# Editing a minibinder against a bacterial SRPBCC protein

The target is a bacterial protein of the SRPBCC family, or possibly one domain of it: MASVVKSFITSAPLDAVWDALRAVDQLHTRLVPGFVVDTAMDGHTRLVTFASGAIVREPLITVDDDLHRVVWTSEGGATTHYNGVARASAHPDGTEVEWSADFLPDDVRDHIERAMAAGIGAMKATLDLLADSPRPDVTTPGSGQTMQNSLPSGSRKTT

Its site consists mainly of neighboring strands and their adjoining loops. Every structure and binding outcome here comes from computation, with no laboratory measurement.

The starting binder has 84 residues, with two helices joined by a loop: HNEEDEDDEEEREEIRELIRRLERELRRLEEEKQRLREEVMKLFKEGKGFSYIQPDEISEELFEVIEEVNKIRRLLAELYAELQ

Structure prediction before any mutation:
């Protein structure tokens, strides 16, 4: 059995990071947009579509609000056995996020590592935006426009 | 500011009309996406849900519909922001 572990630090607070991690049915919007393009639920299993075109089933094993830990397995991809774990923990500089996978066969390790590297990149980019937002219960007073793809910033009005 | 806003209101109404068309198309595509998801889930139960080496036609069709849904959702988000 082979293993891959990836981690990063984000300045986003632990509760905001965990809120994103525990939204297991919203991978493509809340956690790893651009790495995952769709997430559908079938009971406690998610059907995950990756930007690569790969589609897998991911049975969810645990969502633990006390440990800030999500555990899942994967079916229909490159592995014959897979145990994935995502966990958030407090860190002096914000929150540490760790994604680990244990899998068979051993010879897909480089493939899994590359996919996890891409996933970690998308995850960090997304979670770092939570550090820049006010608390979710405060307004985002955007007032700028107006760009195509914008996060709202101040000036949306033109009058 | 009565005199300044004729062009702005015409533009806003054009945006509202585009939103309505995109929302109708989004509803249609979301239904098709759901149908294709169910077909793919059925193939998984039959041991045929792999698309990692050579995607089958159903997996390719689902991926294309997902991409179009996501594009329309992003465009709608921008258009809603323009009306705020």
């Amino acid at each position: 059995m082979a293993s891959v572990v990836k981690s990063f630090i984000t300045s986003a607070p632990l509760d905001a990071v965990w809120d994103a991690l525990r939204a297991v049915d919203q991978l493509h919007t809340r956690l790893v947009p651009g790495f995952v393009v769709d997430t559908a639920m079938d009971g406690h299993t998610r059907l995950v579509t990756f930007a690569s075109g790969a589609i897998v089933r991911e049975p969810l094993i645990t969502v633990d609000d006390d440990l800030h830990r999500v555990v899942w397995t994967s079916e229909g991809g490159a592995t014959t056995h897979y145990n994935g774990v995502a966990r958030a923990s407090a860190h002096p500089d914000g929150t540490e996020v760790e994604w680990s996978a244990d899998f068979l066969p051993d010879d897909v390790r480089d493939h899994i590592e590359r996919a996890m590297a891409a996933g970690i990149g998308a995850m960090k980019a997304t979670l770092d935006l939570l550090a820049d937002s006010p608390r979710p219960d405060v307004t985002t007073p955007g007032s700028g426009q107006t760009m195509q793809n914008s996060l709202p910033s101040g000036s949306r009005k033109t009058t | 500011h009565n005199e300044e806003d004729e062009d702005d209101e015409e533009e806003r109404e054009e945006i509202r009309e585009l939103i309505r068309r995109l929302e109708r198309e989004l509803r249609r595509l979301e239904e098709e996406k759901q149908r294709l998801r169910e077909e793919v889930m059925k193939l998984f139960k039959e041991g045929k849900g792999f698309s990692y080496i050579q995607p089958d036609e159903i997996s390719e069709e689902l991926f294309e519909v997902i991409e179009e849904v996501n594009k329309i959702r992003r465009l709608l988000a921008e258009l809603y922001a323009e009306l705020q």

Each candidate edits the parent sequence, meaning the best binder so far, and is compared with it.

## Candidate 1

What do F50W, Y52M and L62I do together? The binder's loop residue Phe50 rests on target Gly76, its Tyr52 grazes target Gly77, and its Leu62, in helix 2, brushes target Ile55.

Predicted affinity decreases sharply, and the parent sequence stays. No reliable bound structure emerges, so the loss cannot be traced to one edit.

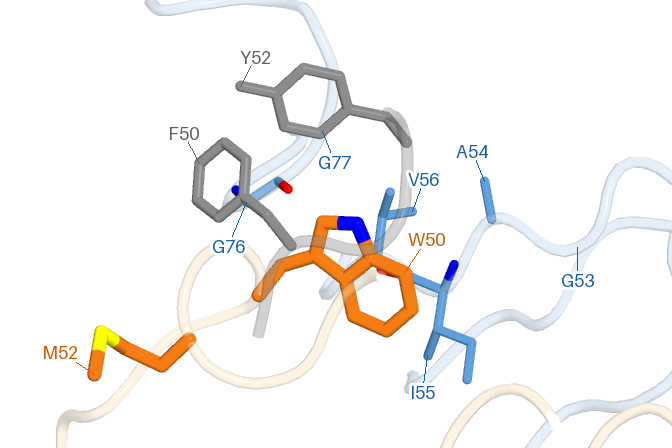
F50W and Y52M near target Ile55, Gly76 and Gly77, with old side chains gray, new ones orange and target residues blue. Throughout, dashed lines are the polar contacts of just the one model drawn; the text goes by what most predictions agree on, which may be fewer bonds.

## Candidate 2

How does D8T fare? The binder's Asp8, early in helix 1, has no lasting contact with the target.

Predicted binding is essentially unchanged, and the edit is dropped. The binder repositions, but threonine also makes no consistent contact, suggesting that this position contributes little.

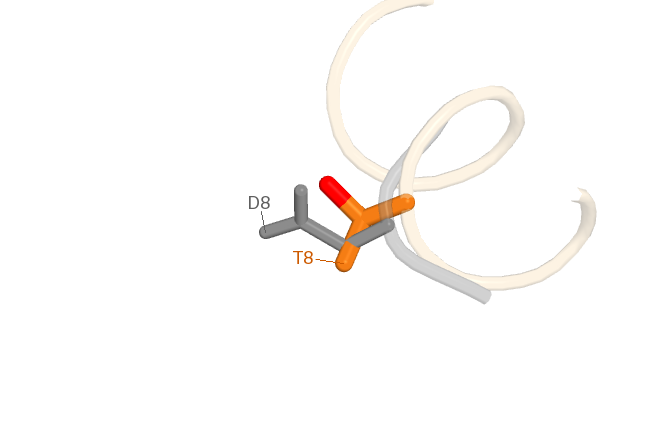
D8T, with the old binder overlaid on the new pose and no target residue close enough to draw.

## Candidate 3

What follows from E14M, K33R and K45R in helix 1? The binder's Lys33 forms a salt bridge with target Asp38, while its Glu14 and Lys45 have no steady partners.

Computed binding goes up, and all three edits enter the parent sequence. Arg33 keeps the bridge, Arg45 gains one with target Asp42, and Met14 remains unengaged. The pose moves, costing binder Arg37 its hydrogen bond to the backbone of target Thr39. Arginine's long reach and broad charged tip may suit these aspartates, though no edit is tested alone.

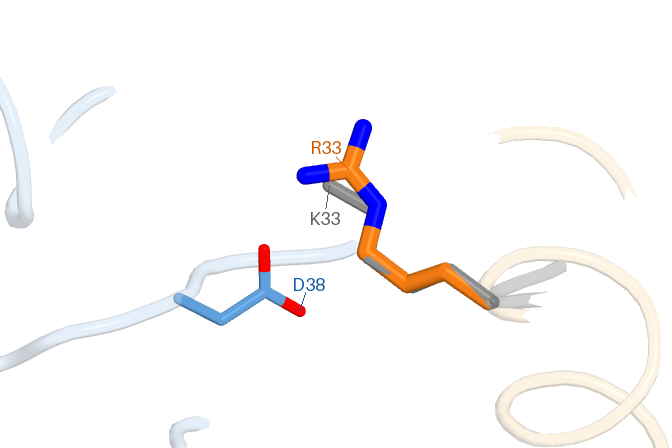
K33R beside target Asp38.

## Candidate 4

What is the effect of N70G? The binder's Asn70, in helix 2, hydrogen-bonds to the backbone of target Val37.

This edit is expected to reduce affinity greatly and is discarded. Glycine loses the contact, and the binder shifts. Removing the amide probably releases an anchor to the target's strand, and glycine's flexibility may also weaken the helix.

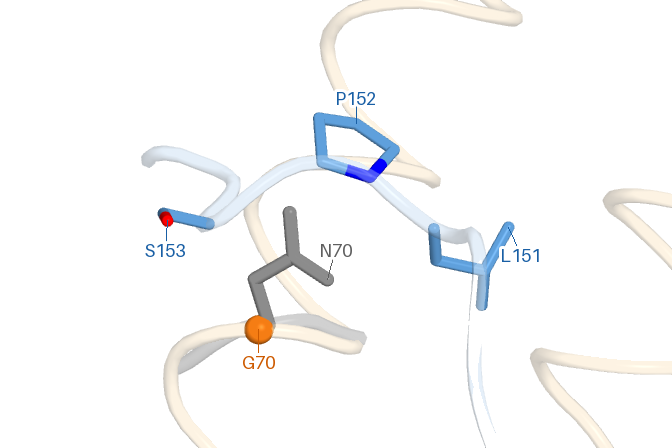
N70G with target Leu151, Pro152 and Ser153, the old binder overlaid on the new pose.

## Candidate 5

How do R37L, F44Q and Y52W affect binding? In helix 1, binder Arg37 pairs with target Asp38 and lies against Ala40, while binder Phe44 covers target Leu47, Val56 and Arg57. Binder Tyr52 now meets target Ala54, Gly77 and Ala78.

Predicted binding is severely reduced, with no dependable pose, so the parent sequence stands. Leucine cannot form a salt bridge, and glutamine puts a polar group on a largely hydrophobic patch. Either could contribute, but the effects are not separated.

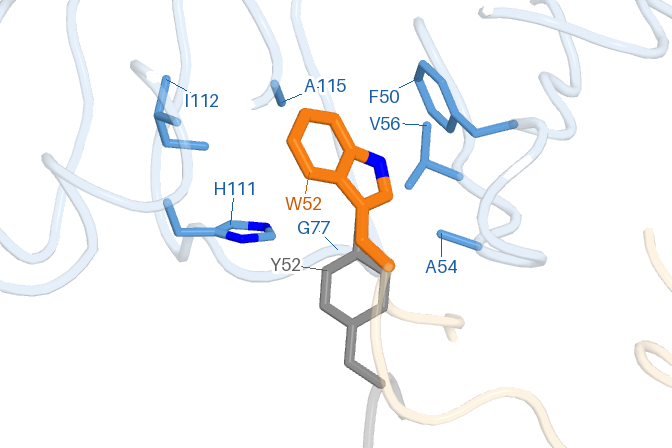
Y52W overlaid on the earlier pose, near target Ala54, Gly77 and His111.

## Candidate 6

What happens with M41F? The binder's Met41, in helix 1, nestles against target Ala40, Asp42 and Leu47.

Predicted affinity decreases, and methionine stays. Phenylalanine keeps those neighbors and also reaches the target's own Met41, in a shifted pose. The contacts alone do not explain the loss; a rigid ring may fit less comfortably than a flexible chain.

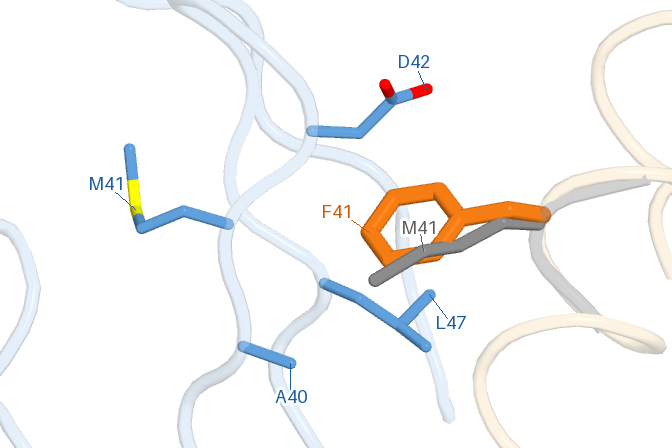
M41F among target Ala40, Met41, Asp42 and Leu47, with the old binder overlaid on the new pose.

## Candidate 7

What does Y52H do? The binder's Tyr52 lies in the loop, against target Ala54, Gly77 and Ala78.

The edit is predicted to be harmless, but offers no gain and is not kept. The pose changes and histidine makes no stable contact, suggesting that tyrosine's packing here is dispensable.

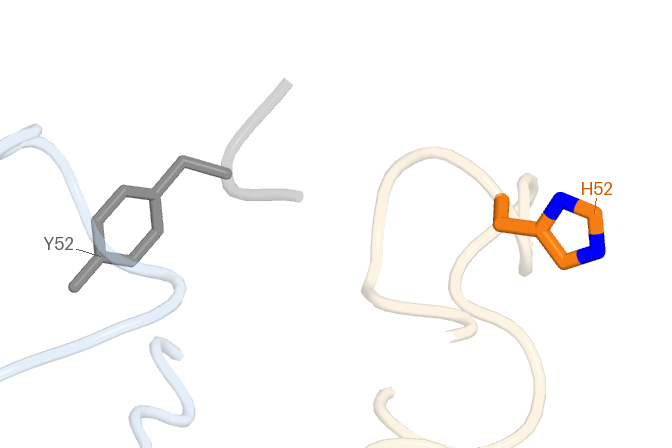
Y52H, with the old binder overlaid on the new pose and no target residue within drawing range.

## Candidate 8

How do M41L, Y52F and I66L fare together? Binder Met41 touches target Ala40, Asp42 and Leu47, and binder Tyr52 touches target Ala54, Gly77 and Ala78. In helix 2, binder Ile66 sits on target Val37, Asp38 and Thr49.

Computed binding goes down steeply, no credible complex forms, and the edits are abandoned. Although each is chemically conservative, leucine branches differently from both methionine and isoleucine. Shape may matter at 41 or 66, but the cause is unresolved.

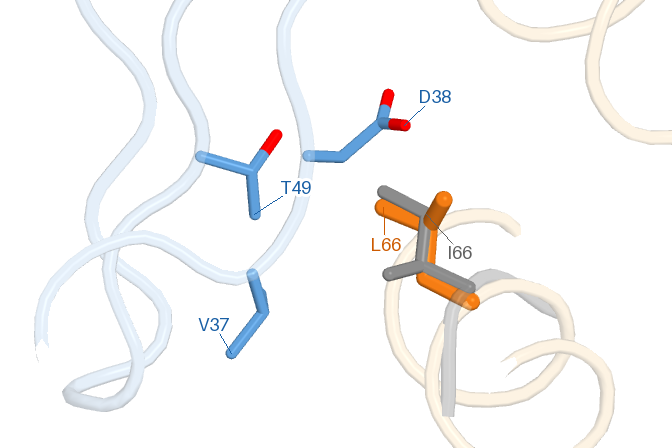
I66L overlaid on the earlier pose, beside target Val37, Asp38 and Thr49.

## Candidate 9

What comes of L62K? The binder's Leu62 only skims target Leu47 and Ile55.

The edit is predicted to be very harmful, leaving no trustworthy pose, and leucine is retained. Lysine probably brings charge into hydrophobic surroundings that cannot compensate for it. A lightly touching position can still be sensitive to chemistry.

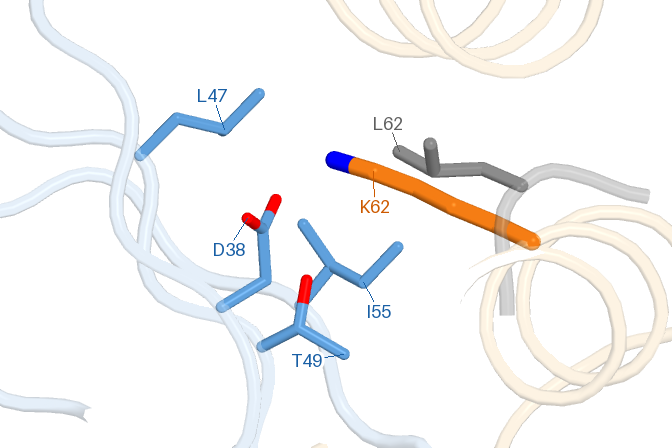
L62K near target Asp38, Leu47, Thr49 and Ile55.

## Candidate 10

How does E67M affect binding? The binder's Glu67, in helix 2, has no steady partner on the target.

Predicted affinity increases, and Met67 joins the parent sequence. The binder adjusts its position, and methionine settles against target Val37. A flexible nonpolar chain likely covers this valine better than a charged carboxylate can.

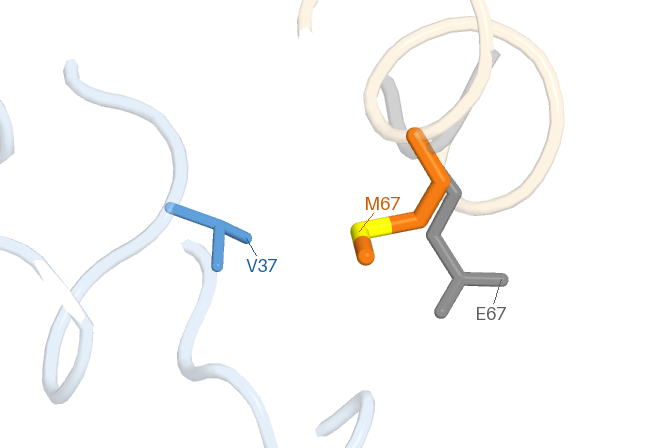
E67M beside target Val37, with the old binder overlaid on the new pose.

## Candidate 11

What do R45Y, I66L and A77G do? Binder Arg45 bridges to target Asp42, and binder Ile66 contacts target Val37, Asp38 and Thr49. Binder Ala77, in helix 2, grazes target Leu151.

Predicted binding is drastically reduced, without a reliable pose, and nothing is carried forward. Tyrosine lacks the charge for the bridge, and glycine may loosen the helix. I66L also appears in candidate 8, making it suspect, though it is never isolated.

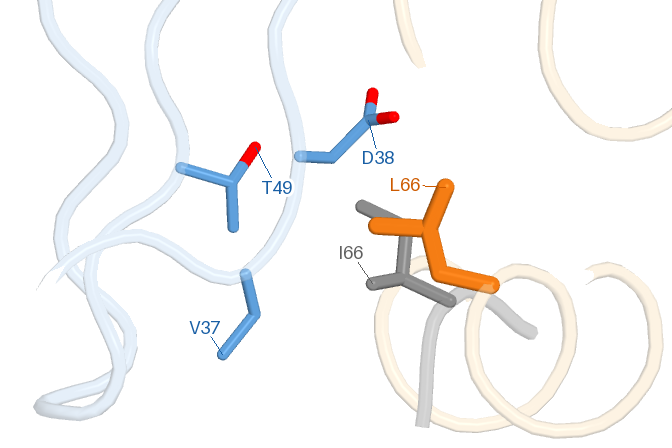
I66L near target Val37, Asp38 and Thr49.

## Candidate 12

What results from E3H and F63Y? Binder Glu3, at the start of helix 1, has no lasting target contact. Binder Phe63, in helix 2, lies on target Thr49 and Gly53.

Computed binding holds about level, so the parent sequence remains. His3 stays unengaged, while Tyr63 preserves the packing and hydrogen-bonds to the backbone of target Ala51. That bond may merely repay the cost of taking a hydroxyl out of water.

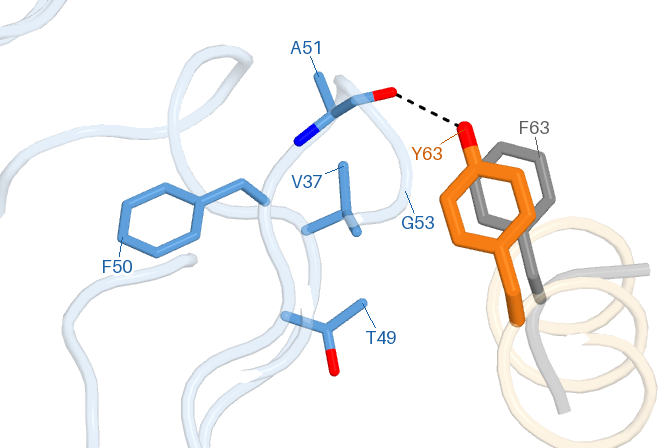
F63Y near target Thr49, Ala51 and Gly53.

## Candidate 13

What about S59K with F63Y? Binder Ser59, in helix 2, brushes target Ile55, and binder Phe63 rests on target Thr49 and Gly53.

The pair is expected to enhance affinity and enters the parent sequence. In a shifted pose, Lys59 lies along target Ile55 and hydrogen-bonds to its backbone. Tyr63 keeps the ring's contacts, and both packs against and hydrogen-bonds to target Ala51. Comparison with candidate 12 points to lysine, whose long chain offers nonpolar surface and a polar tip, though it may need the tyrosine alongside.

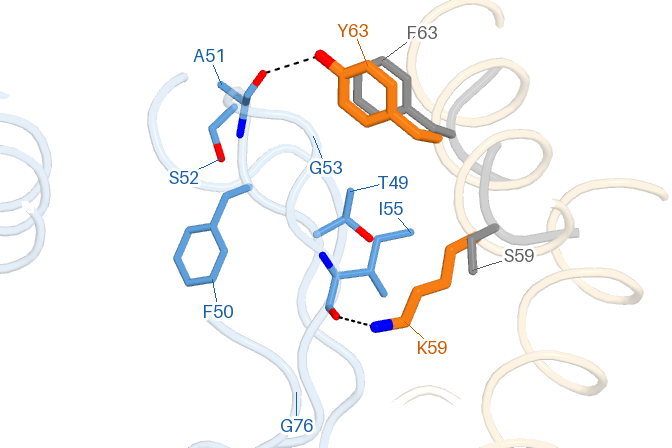
S59K and F63Y near target Thr49, Ala51, Gly53 and Ile55.

## Candidate 14

How do Y52W, Y63D and E82F fare? Binder Tyr52 touches target Gly77 and Ala78. Binder Tyr63 covers target Thr49, Ala51 and Gly53, bonding to Ala51's backbone. Binder Glu82, late in helix 2, has no steady partner.

Predicted affinity decreases markedly, no convincing pose appears, and the edits are dropped. Replacing the well-packed ring at 63 with a short, charged aspartate is a plausible cause, though it is not tested alone.

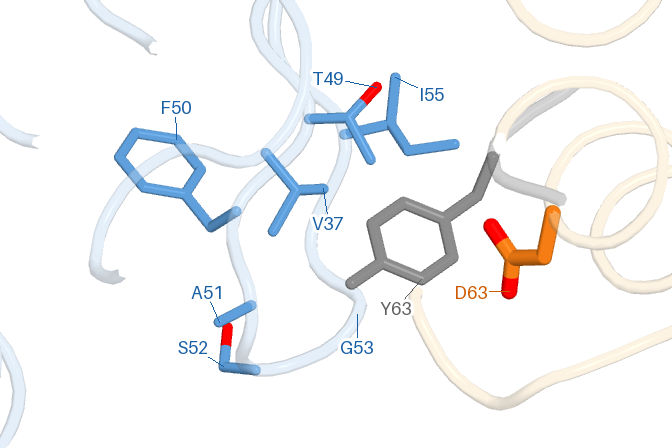
Y63D near target Thr49, Ala51, Gly53 and Ile55.

## Candidate 15

What happens with F50T, Y52W and Q84N? Binder Phe50 rests on target Glu75 and Gly76, and binder Tyr52 on target Gly77 and Ala78. The binder's terminal Gln84 makes no consistent contact.

Predicted binding is practically unchanged, and the parent sequence stays. Thr50 only grazes target Gly76, Trp52 keeps tyrosine's contacts and reaches target His111, and Asn84 remains free. The loop seems tolerant, or its losses and gains cancel. This also makes Y52W a less likely cause of the losses in candidates 5 and 14.

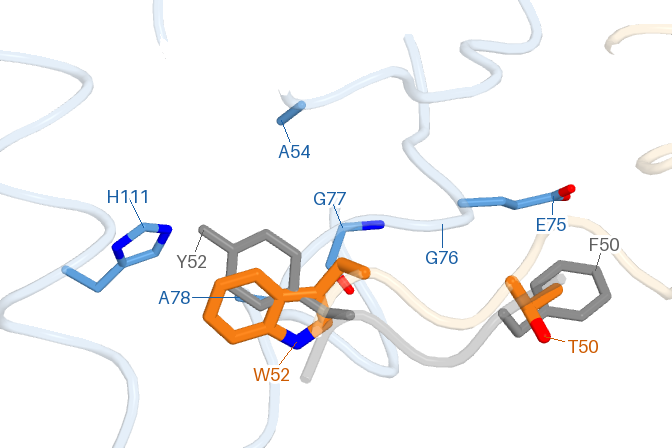
F50T and Y52W near target Glu75, Gly76, Gly77, Ala78 and His111.

## The resulting design

Candidate 13 is the best overall, with a confidently modelled interface and predicted binding far above the start. It carries E14M, K33R, K45R, S59K, F63Y and E67M.

Its sequence is: HNEEDEDDEEEREMIRELIRRLERELRRLEEERQRLREEVMKLFREGKGFSYIQPDEIKEELYEVIMEVNKIRRLLAELYAELQ

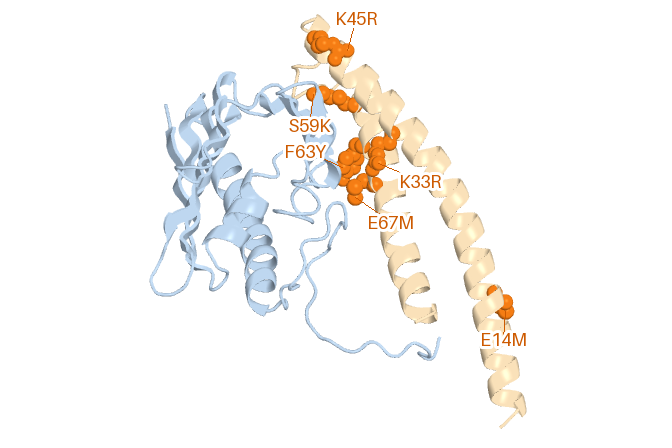
The final complex, with the target pale blue, the binder pale orange and side chains that differ from the start as orange spheres.

## What this target wants

On the binder's first helix, the predictions favor arginines at 33, 37 and 45 facing target Asp38 and Asp42. Among them, binder Val40, flexible Met41 and aromatic Phe44 cover target Leu47.

On the second helix, they favor nonpolar Leu62 against target Ile55, and Ile66 and Met67 around target Val37. Binder Lys59, Tyr63 and Asn70 supply hydrogen bonds to the target backbone at Ile55, Ala51 and Val37, respectively. Binder loop positions 50 and 52 appear more forgiving, though not every combination is tolerated.

The predictions most directly disfavor phenylalanine at binder position 41, lysine at 62 and glycine at 70. Combined edits also suggest caution about removing the salt bridges, losing the rings at 44 or 63, or putting leucine at 66.